# Tuning an antibody against yeast tubulin-specific chaperone A

The target is tubulin-specific chaperone A: MPPSTLEIKVNAIKRLTKERGIYAQEVKDQQAQVQALKDQDADVYEIKKQEEVLEEGQRMIPELEDKIATHRQALKEYLETYSGDEDVTEAKELVA

The starting binder is an antibody Fv: VH: QVQLQQSGADLVRPGASVKLSCTASGFTIKDSYMHWVKQRPEQGLEWIGRIVPLFGRAKYAPKFQDKATLTADTSSNTAYLQLSSLTSEDTAVYYCGRLGLDPSWGQGTTLTVSS VL: DIVMTQSQKLMSTSVGDRVSITCKASQIVNDWLAWYQQKPGQSPKPLIYLATTRQTGVPDRFTGSGSGTDFTLTINNVQSDDLADYFCLQDDQLPLTFGAGTKLELK

Backbone model:
Amino acid sequence: MPPSTLEIKVNAIKRLTKERGIYAQEVKDQQAQVQALKDQDADVYEIKKQEEVLEEGQRMIPELEDKIATHRQALKEYLETYSGDEDVTEAKELVA
Amino acid sequence: QVQLQQSGADLVRPGASVKLSCTASGFTIKDSYMHWVKQRPEQGLEWIGRIVPLFGRAKYAPKFQDKATLTADTSSNTAYLQLSSLTSEDTAVYYCGRLGLDPSWGQGTTLTVSS
Amino acid sequence: DIVMTQSQKLMSTSVGDRVSITCKASQIVNDWLAWYQQKPGQSPKPLIYLATTRQTGVPDRFTGSGSGTDFTLTINNVQSDDLADYFCLQDDQLPLTFGAGTKLELK
């Protein structure tokens, strides 16, 4: 049997959530790197470059959160009409 | 269509360094993590590390911390694996890959280290 | 590092049989376990992720089971096209680690 539609939707949310966690940590590390450069009075152009990277990374987090929200909404709508016999406990927790 | 095209086979001498490339098409590496994996016939698959190309930061398996350097060039959509101080133990096939819900692996690059 | 152990290095079977390939983690990896198939001269092909979910395009005769530390890839109704190496991968903690592989050959 191919993976069910329910399995596909649940697993997409789980993987995207893990990816968001990785990017969130990279943003934290970039913030610390930018602050360290400022504390050391590093080259002004290097600080500016790393700030631009930080800003781009900060924009990535809301984009990932929007993808997760979109997948959660799709799963929620799918569950509203679900009539199968699969265990829906985890799916219901993800959309709660 | 997602594809990862790796650089061609390479023959190098012990002590040298080499830089392997992995160019993506069908997606932008800036939006992904890029992984590198080493495969030897008797040793199986070993994870070298991953890079997050947006930040240019990599995480490495401990045994590769002093062997490998991962870099990425988002303008050319290319990830790189540099291996230093080559020995016969570095003779292997090297794969680049995207993991997750839509995984994709390059075709592999055979590296031979021979005196 | 989490060690992934595939205790069977080589398995011989016949077309139509059921084969179970095991993978044991040295510590809990929750659901973050994947299975790969690799044929000679080819890149690894993903089969299963999150321990039990088949990748798109993978025949349903491949099933993943298990949790925690003990995982199994089961191939029902083995076909000649299933001749390959099979690896598990844990994706729970860095460094990512692979099992040493199980080679499946047909009698």

The site is mostly helical. The light chain meets target Asn11, Lys14, Arg15 and Lys18, while the heavy chain covers Ile22, Tyr23 and nearby acids such as Glu26 and Glu56. Numbering runs sequentially along each chain, with no antibody scheme.

All structures and binding changes here come from computation, not experiment. The starting design is the first lead.

## Heavy-chain R50N/K59Y

What happens when two peripheral positive charges go? Arg50 grazes target Ile22 and Glu26, and Lys59 has no stable contact.

The result is a predicted loss. Tyr59 hydrogen-bonds to Glu26, but Asn50 makes no lasting contact and heavy-chain Val52 loses its packing. Neutral residues may suit this acidic patch less well.

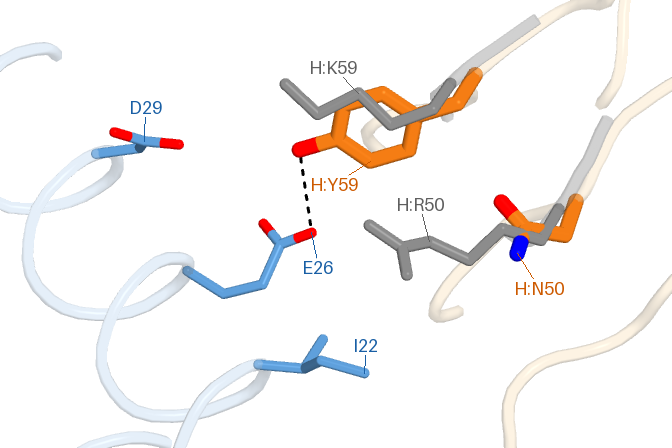
Heavy-chain R50N/K59Y near Ile22, Glu26 and Asp29, with old side chains gray, new ones orange and target residues blue. The close-ups each come from a single predicted structure, whose polar contacts are dashed; the text follows the consensus of the predictions, so the two can differ.

## Heavy-chain R50K/L54I

How do conservative swaps fare? Arg50 sits at the interface's edge, and Leu54 rests on target Glu56.

They are expected to reduce affinity. Lys50 brushes only target Ile22, Ile54 still meets Glu56, and heavy-chain Ser32 loses its backbone hydrogen bond to target Tyr23. With new contacts forming elsewhere, the cause is unclear.

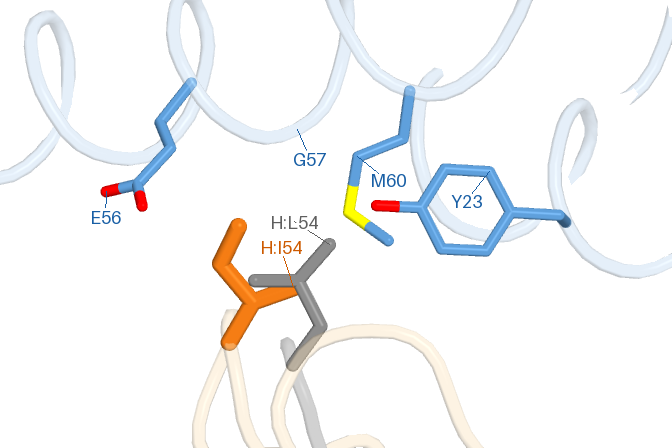
Heavy-chain L54I with target Tyr23, Glu56, Gly57 and Met60.

## Heavy-chain F55V and light-chain L50S

What do smaller side chains do? Phe55 lies against target Tyr23, Glu26, Val27, Gln30, Val53 and Gly57, while Leu50 touches Asn11.

This candidate brings a large predicted loss, with no reliable binding arrangement. Valine may be too short to fill the phenylalanine's niche, though Ser50 could also be responsible.

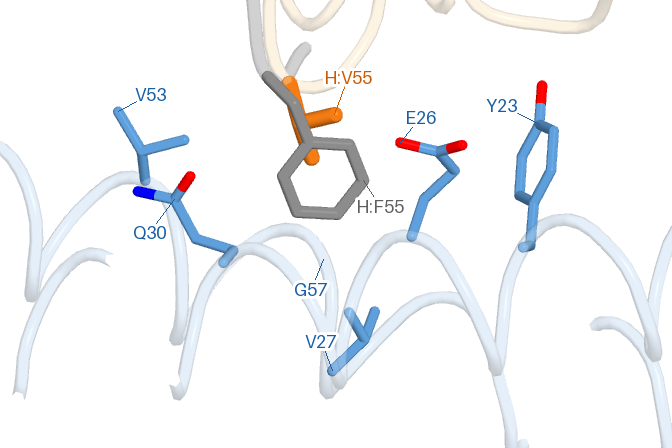
Heavy-chain F55V amid target Tyr23, Val27, Val53 and neighbours.

## Heavy-chain L54P and light-chain D31E

What about a proline and a longer acid? Leu54 contacts target Glu56, and Asp31 forms a salt bridge with Lys14 while sitting near Glu90.

The pair is expected to hurt badly, and the complex cannot be placed with confidence. Proline might distort the CDR-H2 loop, but its effect is not isolated.

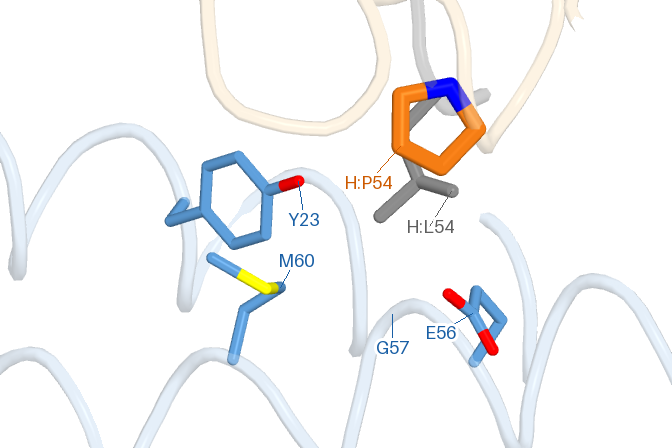
Heavy-chain L54P beside target Tyr23, Glu56 and Met60.

## Light-chain D31N/W32S

How much does CDR-L1 matter? Asp31 pairs with target Lys14, and Trp32 lies across Lys14, Arg15 and Lys18.

Predicted binding hardly changes, and the lead stays. Asn31 hydrogen-bonds to target Asn11, while Ser32 only skims Lys18. New heavy-chain contacts may offset the missing ring and salt bridge.

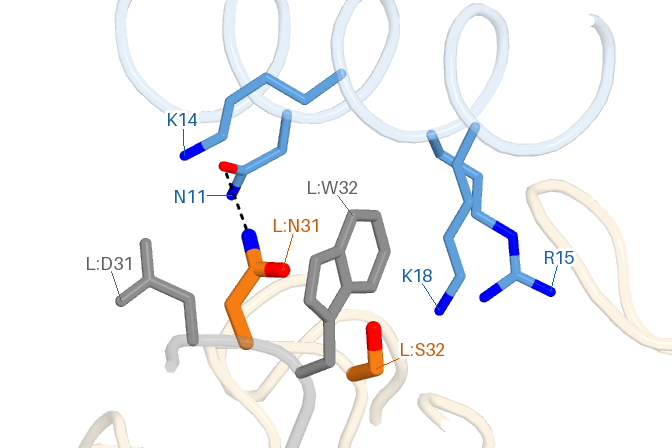
Light-chain D31N/W32S with target Asn11, Lys14, Arg15 and Lys18.

## Heavy-chain D31R and light-chain R54K

What does reversing a CDR-H1 charge do? Asp31 just reaches target Tyr23 and Met60, while Arg54 binds the Met1 backbone and touches Pro2.

A predicted gain makes this the current lead. Arg31 forms salt bridges with target Glu56 and Glu63, leans on Met60 and hydrogen-bonds to Tyr23 through its backbone. Lys54 rests on Met1. A positive charge among acids is the likelier explanation, though both mutations carry forward.

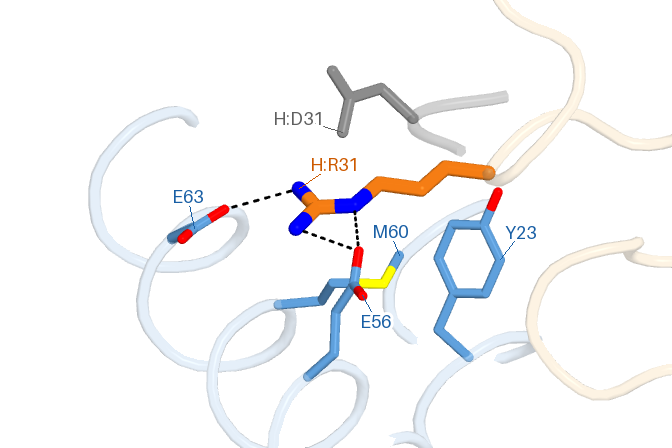
Heavy-chain D31R with target Tyr23, Glu56, Met60 and Glu63.

## Heavy-chain G100D/L101D

How does an acidic CDR-H3 fare? Gly100 has no consistent contact, and Leu101 presses against target Arg15.

These mutations are expected to enhance affinity, and both join the lead. Asp101 keeps the packing and adds a salt bridge to Arg15, which Asp100 touches lightly. Charge complementarity probably contributes.

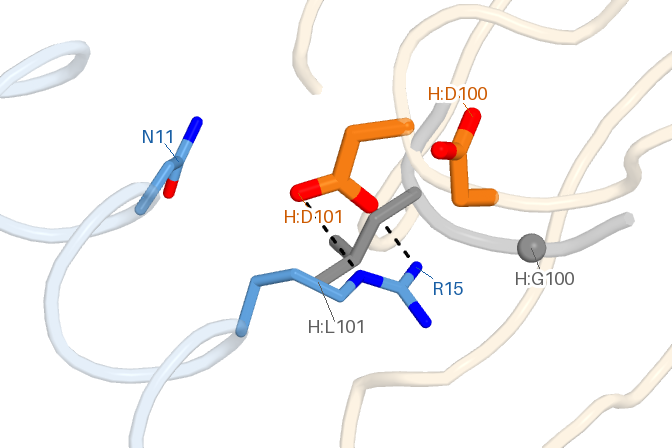
Heavy-chain G100D/L101D near target Asn11 and Arg15.

## Heavy-chain R31I/D101E

What if both new charged residues change again? Arg31 pairs with target Glu56 and Glu63, and Asp101 with Arg15.

Affinity is expected to fall sharply. Ile31 packs against target Tyr23 and Met60, and Glu101 against Arg15, but neither makes a salt bridge. Packing alone seems a poor substitute.

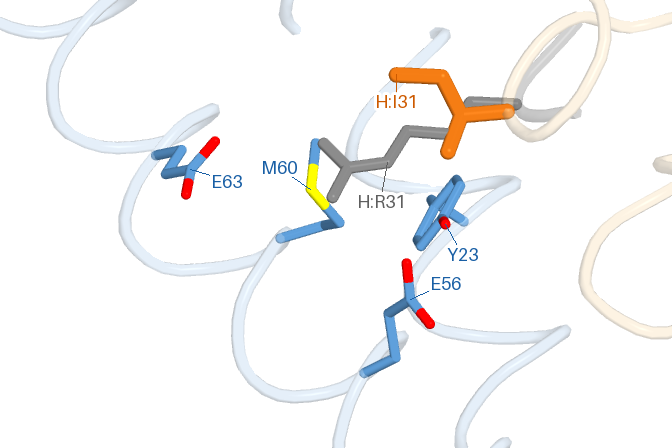
Heavy-chain R31I facing target Tyr23, Glu56, Met60 and Glu63.

## Heavy-chain R57S and light-chain D92N

What comes of trimming a well-connected arginine? Arg57 engages target Glu26, Asp29, Gln30 and Gln33, and Asp92 makes a backbone hydrogen bond to Lys18.

The prediction is essentially level, so neither mutation is kept. Ser57 hydrogen-bonds to Glu26, and Asn92 grazes Lys18. The arginine's network may be worth less than it looks, perhaps because water competes for such contacts.

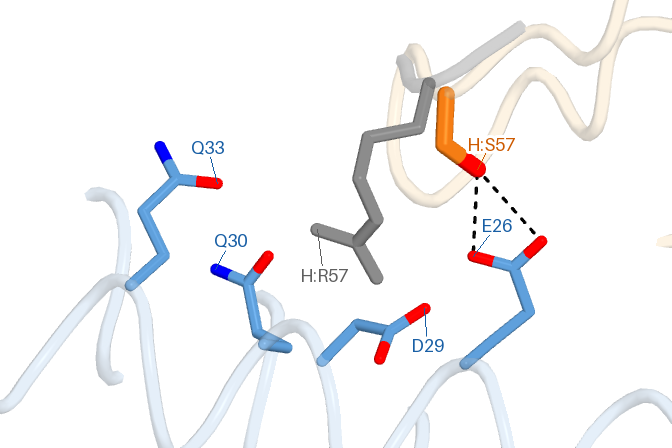
Heavy-chain R57S with target Glu26, Asp29, Gln30 and Gln33.

## Heavy-chain R57I/D100S

And with isoleucine there? Arg57 has the same polar partners, while Asp100 brushes target Arg15.

A steep predicted loss follows, with no dependable pose. Since serine was tolerated at 57, losing arginine is unlikely to explain it alone. A branched, nonpolar group may fit poorly, or Asp100 may matter more than its contact suggests.

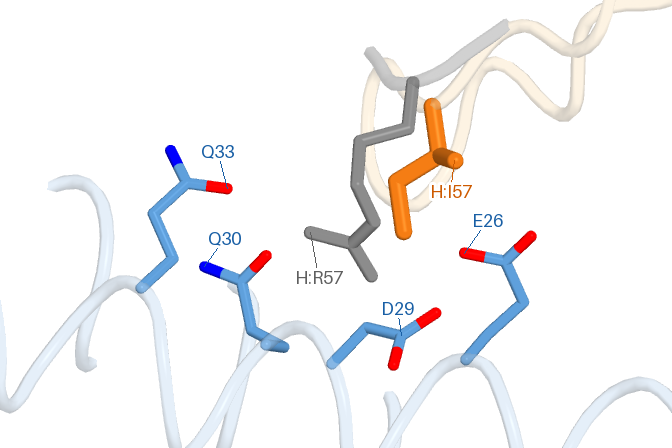
Heavy-chain R57I, laid onto the earlier design's pose, near target Glu26, Asp29, Gln30 and Gln33.

## Heavy-chain R31K/D101E

What if the side chains change but their charges stay? Arg31 bridges to target Glu56 and Glu63, and Asp101 to Arg15.

This is expected to reduce affinity greatly. Lys31 retains target Tyr23 and Met60 but loses its salt bridges. Glu101 hydrogen-bonds to Arg15 through its backbone and approaches the like-charged Glu19. Geometry apparently matters alongside charge, though D101E, shared with the R31I candidate, could explain both losses.

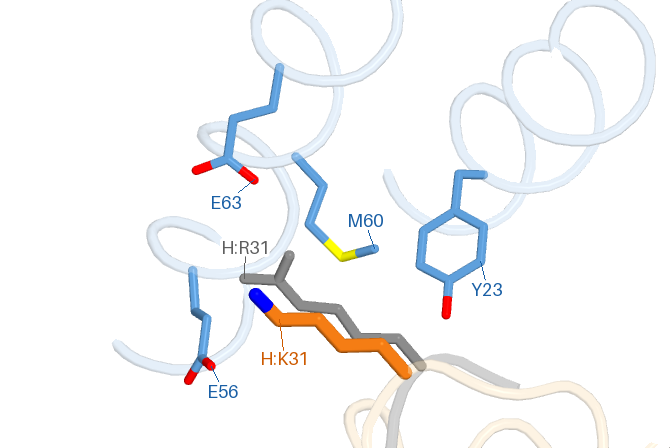
Heavy-chain R31K beside target Tyr23, Glu56, Met60 and Glu63.

## Heavy-chain Y33I and light-chain K54R

Does position 33 need a ring? Tyr33 covers target Ile22 and Tyr23, and Lys54 holds Met1.

No clear change is predicted, leaving the lead in place. Ile33 keeps only Ile22, and the restored Arg54 binds the Met1 backbone. The ring appears dispensable.

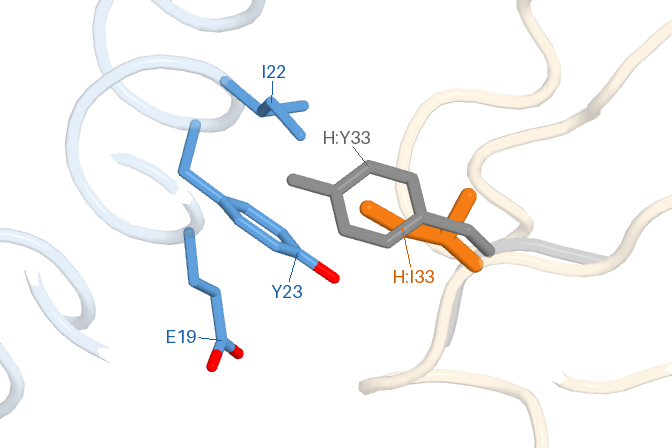
Heavy-chain Y33I near target Glu19, Ile22 and Tyr23.

## Heavy-chain Y33L/F55L

How do leucines compare with aromatics? Tyr33 contacts target Ile22 and Tyr23, while Phe55 meets Tyr23, Glu26, Gln30, Val53 and Gly57.

The pair is expected to help and becomes the current lead. Leu33 keeps both partners, and Leu55 nestles against target Glu26, Val27 and Val53. Heavy-chain Arg50 gains a salt bridge to Glu26, although Arg31 loses Glu56. Together, the leucines may let the loops settle more snugly.

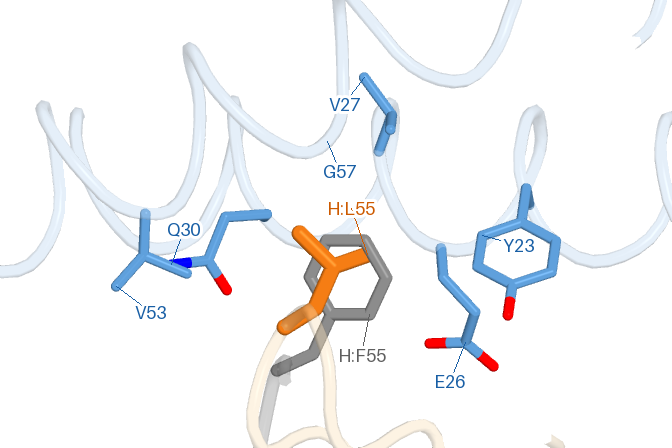
Heavy-chain F55L among target Tyr23, Glu26, Val27, Val53 and neighbours.

## Heavy-chain R50E and light-chain D92K

What follows a double charge reversal? Arg50 now pairs with target Glu26, and the Asp92 backbone binds Lys18.

The predicted loss is large. Glu50 has no lasting contact, Lys92 scarcely reaches Lys18, and heavy-chain packing on target Tyr23 weakens. Each new residue lies near a like charge, so repulsion is plausible.

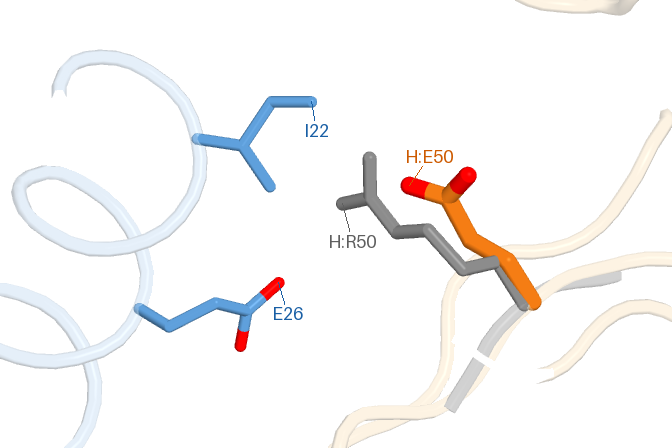
Heavy-chain R50E near target Ile22 and Glu26.

## Heavy-chain D101N and light-chain D92G

What does removing two negative charges do? Asp101 forms a salt bridge with target Arg15, and Asp92 contacts Lys18 through its backbone.

Expected affinity stays about the same, and the lead stands. Asn101 packs against Arg15 and hydrogen-bonds to it, while Gly92 skims Lys18. A polar group of aspartate's length may be enough at 101.

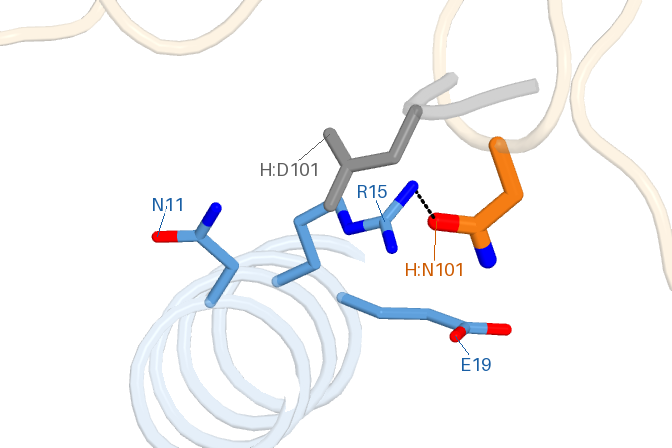
Heavy-chain D101N with target Asn11, Arg15 and Glu19.

## The resulting design

The best design combines heavy-chain D31R/Y33L/F55L/G100D/L101D with light-chain R54K. Its interface is confidently modelled, with a large predicted gain over the start.

Its sequence is: VH: QVQLQQSGADLVRPGASVKLSCTASGFTIKRSLMHWVKQRPEQGLEWIGRIVPLLGRAKYAPKFQDKATLTADTSSNTAYLQLSSLTSEDTAVYYCGRLDDDPSWGQGTTLTVSS VL: DIVMTQSQKLMSTSVGDRVSITCKASQIVNDWLAWYQQKPGQSPKPLIYLATTKQTGVPDRFTGSGSGTDFTLTINNVQSDDLADYFCLQDDQLPLTFGAGTKLELK

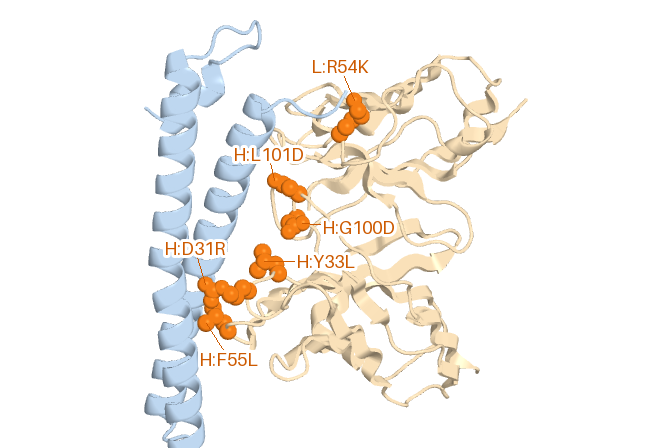
The final complex, with the target pale blue, the binder pale orange and mutated side chains as orange spheres.

## What this target wants

The predictions favor positive heavy-chain residues facing the target's acids: Arg31 at Glu63, Lys30 at Glu56, and Arg50 and Lys59 at Glu26. Heavy-chain leucines at 33, 54 and 55 suit the surface around target Ile22, Tyr23, Val27 and Val53. Target Arg15 is best met by a short acidic or polar residue at heavy-chain 101, with Asp100 alongside. Heavy-chain 57 tolerates serine, and light-chain 31, 32 and 92 allow some latitude.

Mutations came in pairs, so individual blame is uncertain. Still, the predictions argue against replacing heavy-chain Arg31 or Arg50, and against heavy-chain Pro54, Val55, Ile57 or Glu101. They also discourage placing like charges together, such as light-chain Lys92 beside target Lys18.